# Substitutions in a minibinder against a DUF4326 domain

The target was a DUF4326 domain-containing protein from Cyanophyceae.

Target sequence: MMKVLNGYVSGFGQEVGIYIGRAGKGKAGSVLANPFHIGKDGNRSEVIAKYRVWLWKKMQEKDPQVLTELRRIHAEQANVICFCSPQPCHGDVVLKAAKWLAEQ

Starting minibinder: GKSKLEEFYEFLKKLYGEDKEVMALGKKFIKIIKEDKELRKKLLEIEDDESIAKIGQEYPDKQAVFYIIGQVSEYYDDFLDKELKEMVKELQ

The two are predicted to dock like this:
């Protein structure tokens, strides 16, 4: 459990997970969605680094929606769903943050 | 001029050109989209994220297509509704 799943490959539906992507066709966006874009905001590594800083700031500010979702991910031992797996993405950052938050 | 598929490949290079793994999947995407008429028909019928996932599950040997769709859709909001379908329609 607690893996990053690709929604289009592992399937929405039978593979249990918490969606962490942007608003899409038929899906509300997550408060954990990555606000940074490859190209506009840098390459993949730079975008992930920006997301890491952004998420840390949300946690330090005690953003209630962000904290609630991170705690839910850990409490449920949930997988998270995005579209970039198996390539590195913000999902890797989310899982590390959820584990860290549970240890505080 | 360039076909929409060629334009998409150049776009992919602009975003992911330094990522050898993504570019390899991109080349497979190009080849599969050109060659697989049945998959092209199904892609024209997509309506939402679940319909894409269902098609991906039906074509496990063509996963490069669905990985690339995911990579671009994560960063380009109109891809599914517009660019992908226009690309496929041009090849029909």

All structures and binding outcomes described here were computed, and none was measured.

## Contacts around target Arg44, Tyr8 and Ile38

The first design, D19F+I69V, was computed to be unfavorable, and the starting binder remained the reference. Binder Asp19, in a loop, had formed a salt bridge with target Arg44, while Ile69 in helix 5 had rested against target Tyr8. Phenylalanine cannot pair with a charge and valine has less reach than isoleucine, but the variant could not be placed reliably on the target, and neither substitution could be singled out.

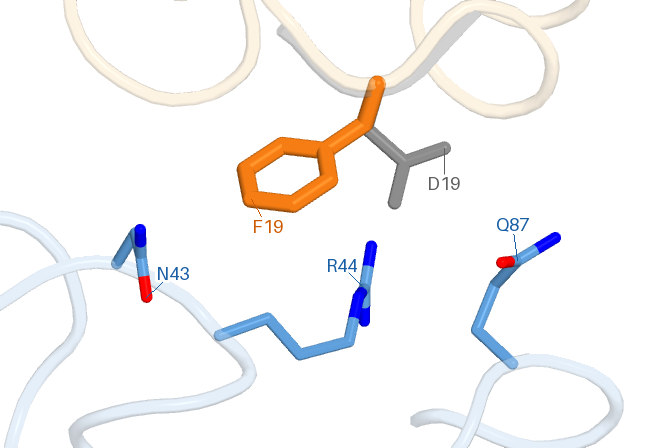
D19F, with the variant laid onto the earlier pose, near target Asn43, Arg44 and Gln87 (old side chain gray, new one orange, target residues blue). Here and below, any dashes link polar atoms that lie close in one sampled model; the text goes by what most predictions agree on, which may be fewer bonds.

D49Y+Y75L was also expected to hurt binding. In helix 4, binder Asp49 had hydrogen-bonded to target Tyr8, touched Phe12 and made a backbone-to-backbone hydrogen bond with Lys25. Binder Tyr75, in helix 5, had lain against target His37 and Ile38. The variant's binding geometry was uncertain, leaving no dependable new contacts to explain the result.

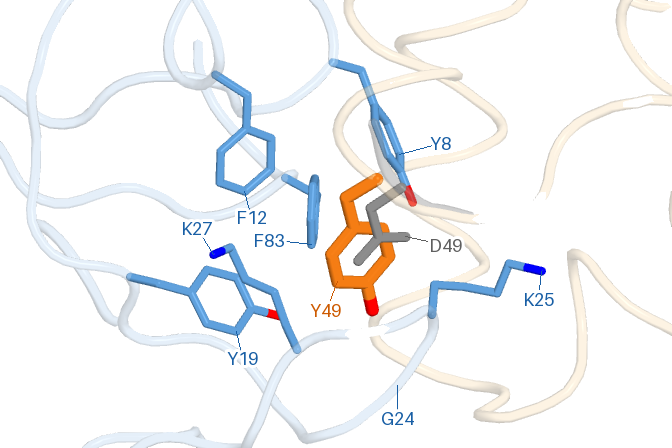
D49Y among target Tyr8, Phe12, Lys25 and Phe83.

Y75D alone was computed to be favorable and became the reference. The aspartate gave up the tyrosine's contact with target His37, stayed against Ile38 and added a hydrogen bond to the Ile38 backbone. An exposed backbone amide suits a carboxylate, so this site probably rewarded a short polar partner more than a broad ring.

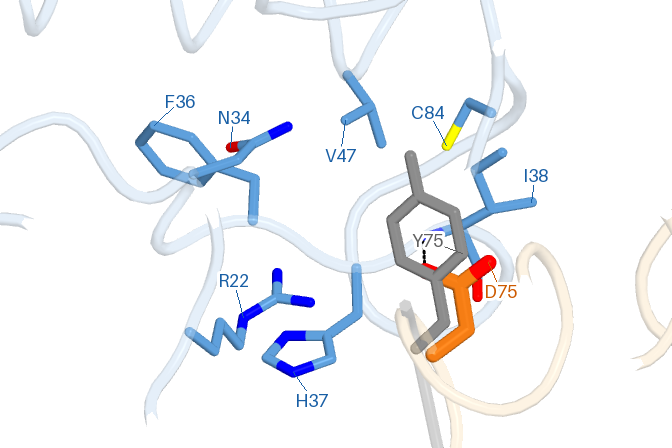
Y75D beside target Arg22, His37 and Ile38.

With Y16N, predicted binding was essentially unchanged, and the substitution was not kept. Binder Tyr16 in helix 1 had leaned on target Ile38, whereas asparagine only grazed Arg44. Binder Asp19 and Gln71 lost their bonds to Arg44, but Gln71 found the backbone of target Cys84, binder Leu25 met target Pro86, and binder Asp49 gained a hydrogen bond to the backbone of target Lys25. These gains may have offset the losses.

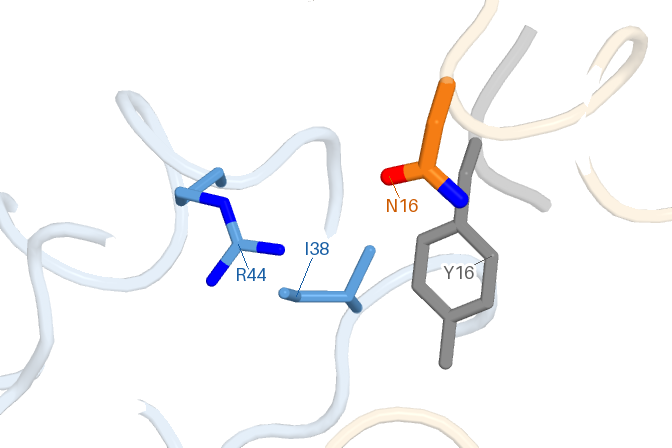
Y16N near target Ile38 and Arg44.

Q57K was likewise computed to be neutral and was set aside. This helix 4 position exchanged a contact with target Gln14 for a faint approach to Val9, Ser10 and Gly11, none of which offers lysine an opposite charge. Binder Asp49 gained a salt bridge to target Lys27, while its backbone bond to Lys25 and the contact of binder Leu80 with Lys25 disappeared.

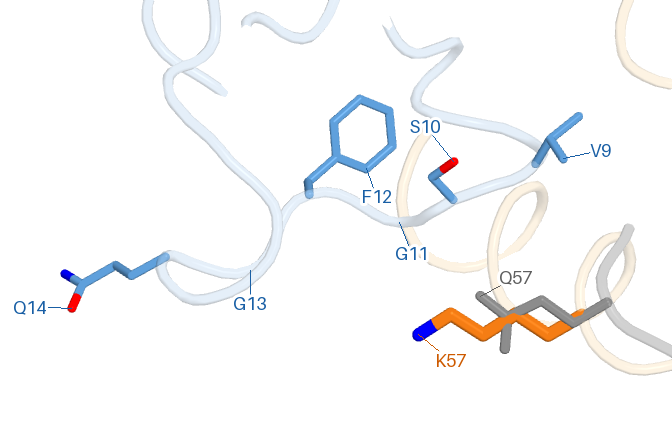
Q57K beside the target segment from Val9 to Gln14.

For D75G the computed effect was unfavorable, so aspartate stayed. Glycine lost the hydrogen bond and the close fit with target Ile38 and held no lasting contact of its own. Binder Asp49 again traded its backbone bond to target Lys25 for a salt bridge to Lys27. The result suggested that aspartate contributed more than the removal of tyrosine's bulk, although glycine may also have loosened the helix.

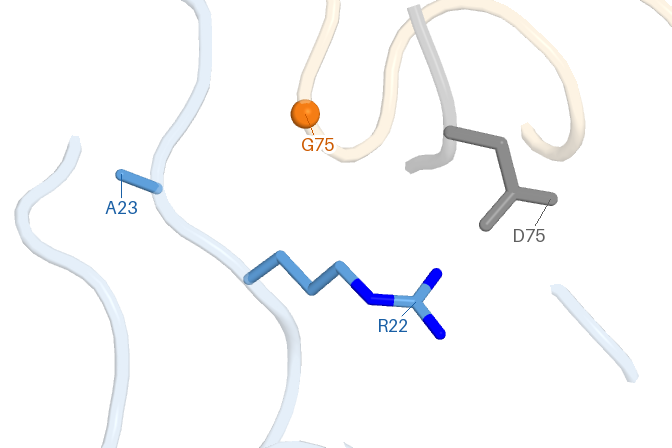
D75G, with the old binder laid onto the new pose, near target Arg22 and Ala23.

## The surface from target Val9 to Gln87

The helix 5 pair F66V+Y67H was expected to help, and both substitutions entered the reference. Binder Phe66 had only skimmed target Tyr8 and Val9, whereas valine settled against Tyr8. Binder Tyr67 had spread across target Asn6, Val9, Ser85 and Pro86, but histidine kept close contact only with Val9, and binder Ile69 left Tyr8. Smaller side chains may have seated the helix better, though their separate contributions were unknown.

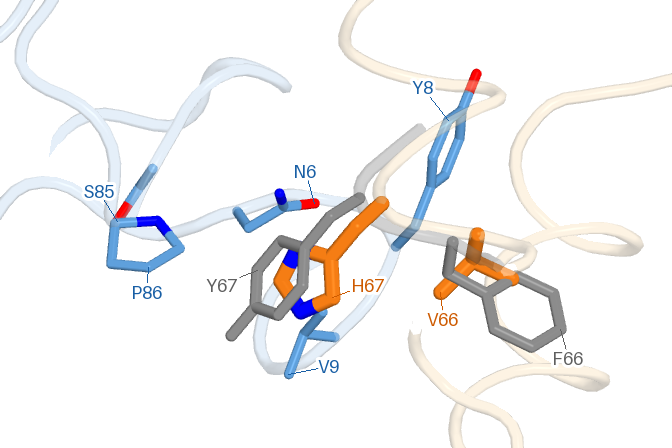
F66V+Y67H facing target Asn6, Tyr8, Val9, Ser85 and Pro86.

Shortening another helix 5 residue through Q71N was computed to be unfavorable, and the reference stood. Both glutamine and asparagine hydrogen-bonded to target Arg44, so the contacts did not explain the decline. The shorter amide may have made that bond with poorer geometry.

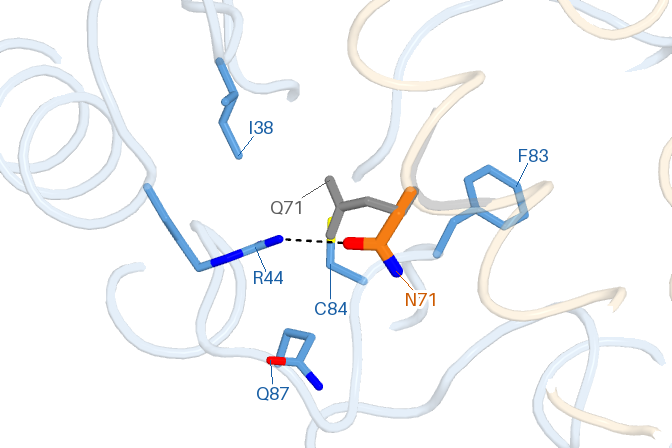
Q71N near target Arg44, Cys84 and Gln87.

E21N, in helix 2, made no appreciable difference to predicted binding and was not adopted. The glutamate's hydrogen bond to target Gln87 dwindled to a marginal contact. Meanwhile, binder Asp49 gained a salt bridge with target Lys27, and binder Gln57 bonded to the backbone of target Phe12. The Gln87 bond appeared to be either minor or replaceable.

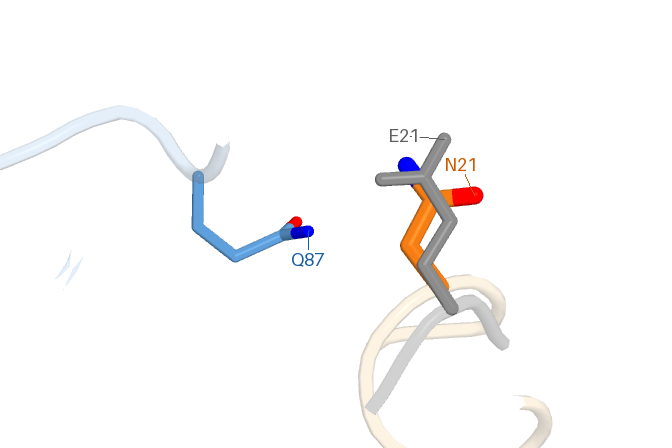
E21N opposite target Gln87.

Q71L was expected to hurt and was discarded. Leucine lay against target Cys84 and Gln87, and binder Asp48 picked up a contact with target Lys25, but a hydrocarbon side chain could not keep the hydrogen bond to Arg44. Taken with the asparagine result, this implied that position 71 needed both the polarity and the length of glutamine.

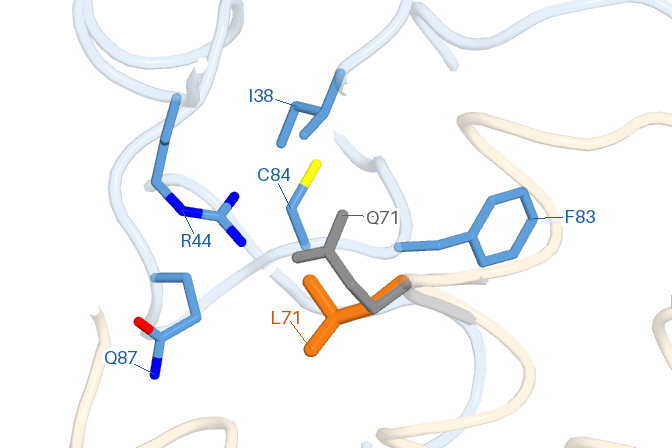
Q71L among target Arg44, Phe83, Cys84 and Gln87.

Y16F+D19T was computed to be strongly unfavorable, leaving the reference as it was. The pair removed the hydroxyl from binder Tyr16, which had rested on target Ile38, and the charge from binder Asp19, which had paired with target Arg44. No trustworthy bound arrangement emerged. Lost charge pairing was a possible cause, but the Y16N design had shed the same salt bridge without a net penalty.

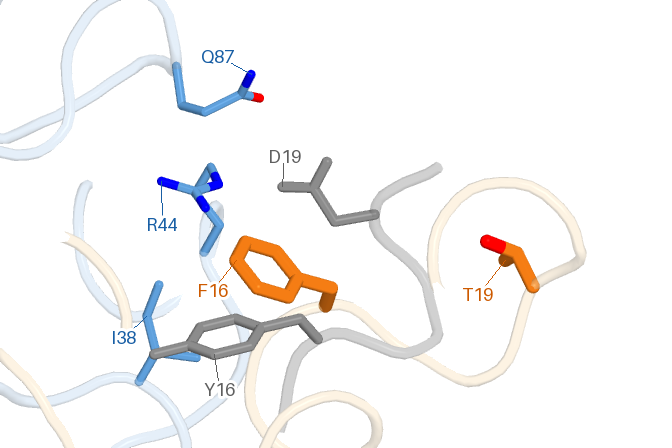
Y16F+D19T, with the variant laid onto the earlier pose, near target Ile38, Arg44 and Gln87.

## Side chains facing target Tyr8, Val9 and Phe83

The computed effect of D49H was favorable, and it was carried into the reference. Histidine preserved the aspartate's hydrogen bond to target Tyr8 and its contacts with Tyr8, Phe12 and Phe83. It also lay against Lys25 and Lys27 and made the backbone-to-backbone bond with Lys25. Binder Asp48 gained contact with that lysine as binder Asp81 lost its salt bridge to it. A compact polar ring plausibly suited this site because it could hydrogen-bond while fitting among aromatic rings and lysine chains.

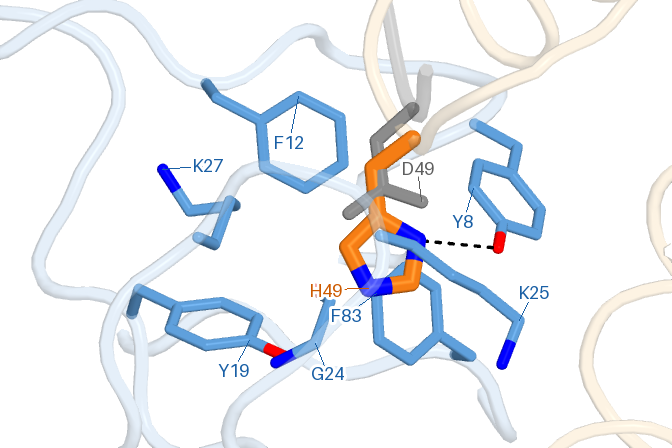
D49H surrounded by target Tyr8, Phe12, Lys25, Lys27 and Phe83.

L15I+H67I was expected to help as well, and the reference took on both substitutions. In helix 1, binder Leu15 had by then only brushed target Ile38 and Gly39, and isoleucine sat firmly against both. Binder His67 had been only loosely associated with target Asn6, Val9, Ser85 and Pro86, whereas isoleucine nestled against Val9. Binder Gln57 also gained a hydrogen bond to the backbone of target Ser10. Closer nonpolar packing was a likely explanation, but the credit could not be divided.

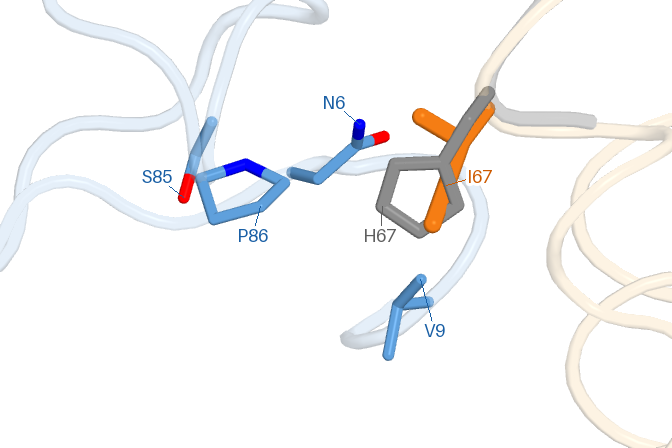
H67I near target Asn6, Val9, Ser85 and Pro86.

E74T, in helix 5, was computed to be neutral and was not retained. Threonine lost the glutamate's contact with target Phe83 but kept the hydrogen bond from the binder backbone to target Arg22, an interaction that requires no particular side chain.

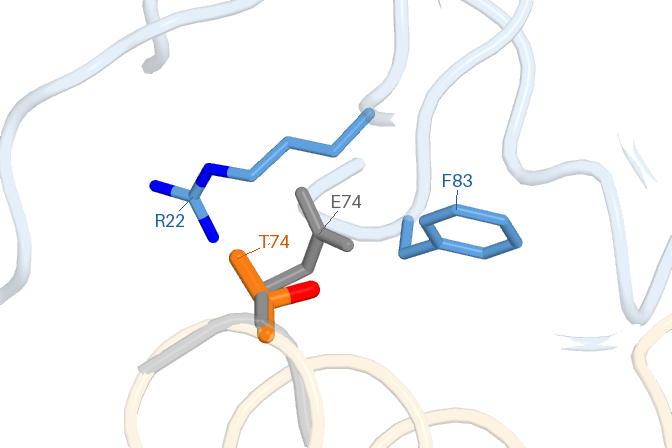
E74T beside target Arg22 and Phe83.

G70A+E74M was expected to hurt considerably and was dropped. Binder Gly70 in helix 5 had scarcely reached target Tyr8 and Phe83, and alanine pressed against both. Met74 kept the backbone bond to target Arg22 and the Phe83 contact while adding Cys84. Binder Asp81 regained its salt bridge with target Lys25, and binder Glu21 left target Gln87. The added contacts did not account for the loss. A methyl group at position 70 might have crowded the helix, but methionine could equally have been responsible.

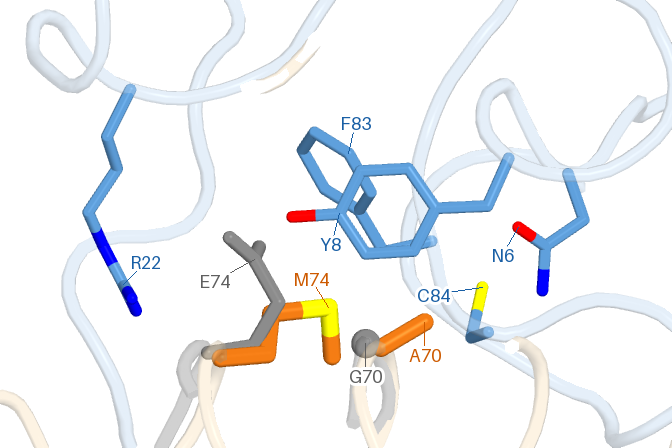
G70A+E74M facing target Tyr8, Arg22, Phe83 and Cys84.

For Y16I+V66W the computed outcome was markedly unfavorable, and the reference was kept. Ile16 made no persistent contact where tyrosine had met target Ile38. Binder Ile15 also left Ile38, and binder Glu18 and Glu21 lost their holds on target Asn43 and Gln87, respectively. Trp66 touched target Tyr8 as valine had, while binder Ile69 returned to Tyr8 and binder Gln57 reached target Phe12 and Gln14. This pattern suggested that the binder had tilted away from the Ile38 side, through the bulk of tryptophan, the loss of tyrosine or both.

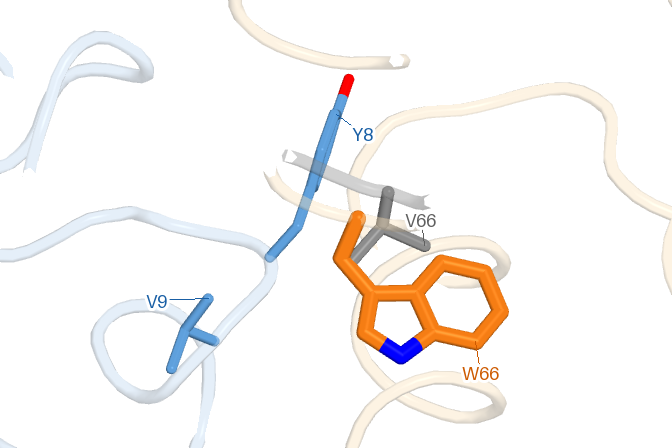
V66W next to target Tyr8 and Val9.

E74D left predicted binding about level and was not carried forward. Aspartate kept the backbone bond to target Arg22 and added a salt bridge with it, but lost the Phe83 contact. As with threonine, the backbone interaction seemed to matter more than the side chain's partner.

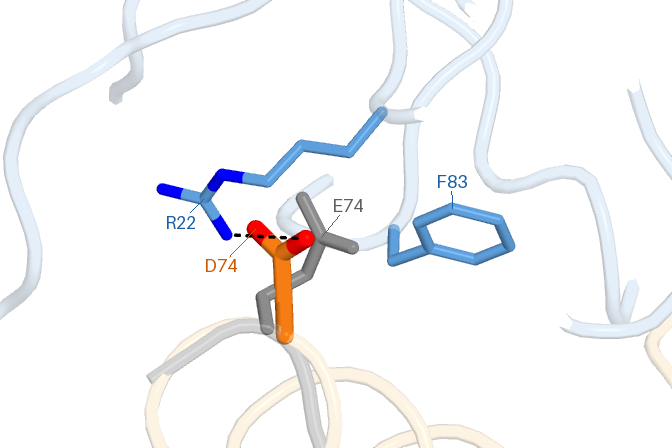
E74D beside target Arg22 and Phe83.

## The interface as a whole

The best design carried L15I+D49H+F66V+Y67I+Y75D. It was predicted to bind far better than the starting binder, and its interface was modelled with confidence.

Final sequence: GKSKLEEFYEFLKKIYGEDKEVMALGKKFIKIIKEDKELRKKLLEIEDHESIAKIGQEYPDKQAVVIIIGQVSEDYDDFLDKELKEMVKELQ

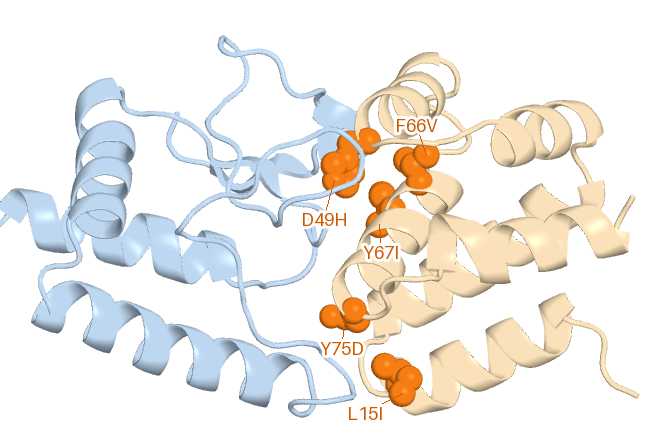
The final complex, with the target in pale blue, the binder in pale orange and side chains that differ from the start as orange spheres.

Around target Tyr8, Val9 and Phe12, the predictions favored compact, close-fitting side chains. Binder His49 supplied a hydrogen-bonding ring, supported by Ile52 and Ala53, while Val66 and Ile67 covered Tyr8 and Val9. At target Ile38 they favored aspartate at binder position 75 to engage the backbone, with Ile15 and Tyr16 providing nonpolar cover. Target Arg44 was best served by the long amide of binder Gln71, accompanied by the charge of Asp19. The preferences at positions 15, 19, 66 and 67 rested on paired substitutions and were less certain.

Binder positions 21 and 57 tolerated the polar replacements tried, as did position 16 with asparagine and position 74 with threonine or aspartate. The predictions argued against glycine at 75 and against asparagine or leucine at 71. They also advised caution with tyrosine at 49, tryptophan at 66, alanine at 70, methionine at 74 and loss of the charge at 19, although each of these fared poorly only alongside another substitution.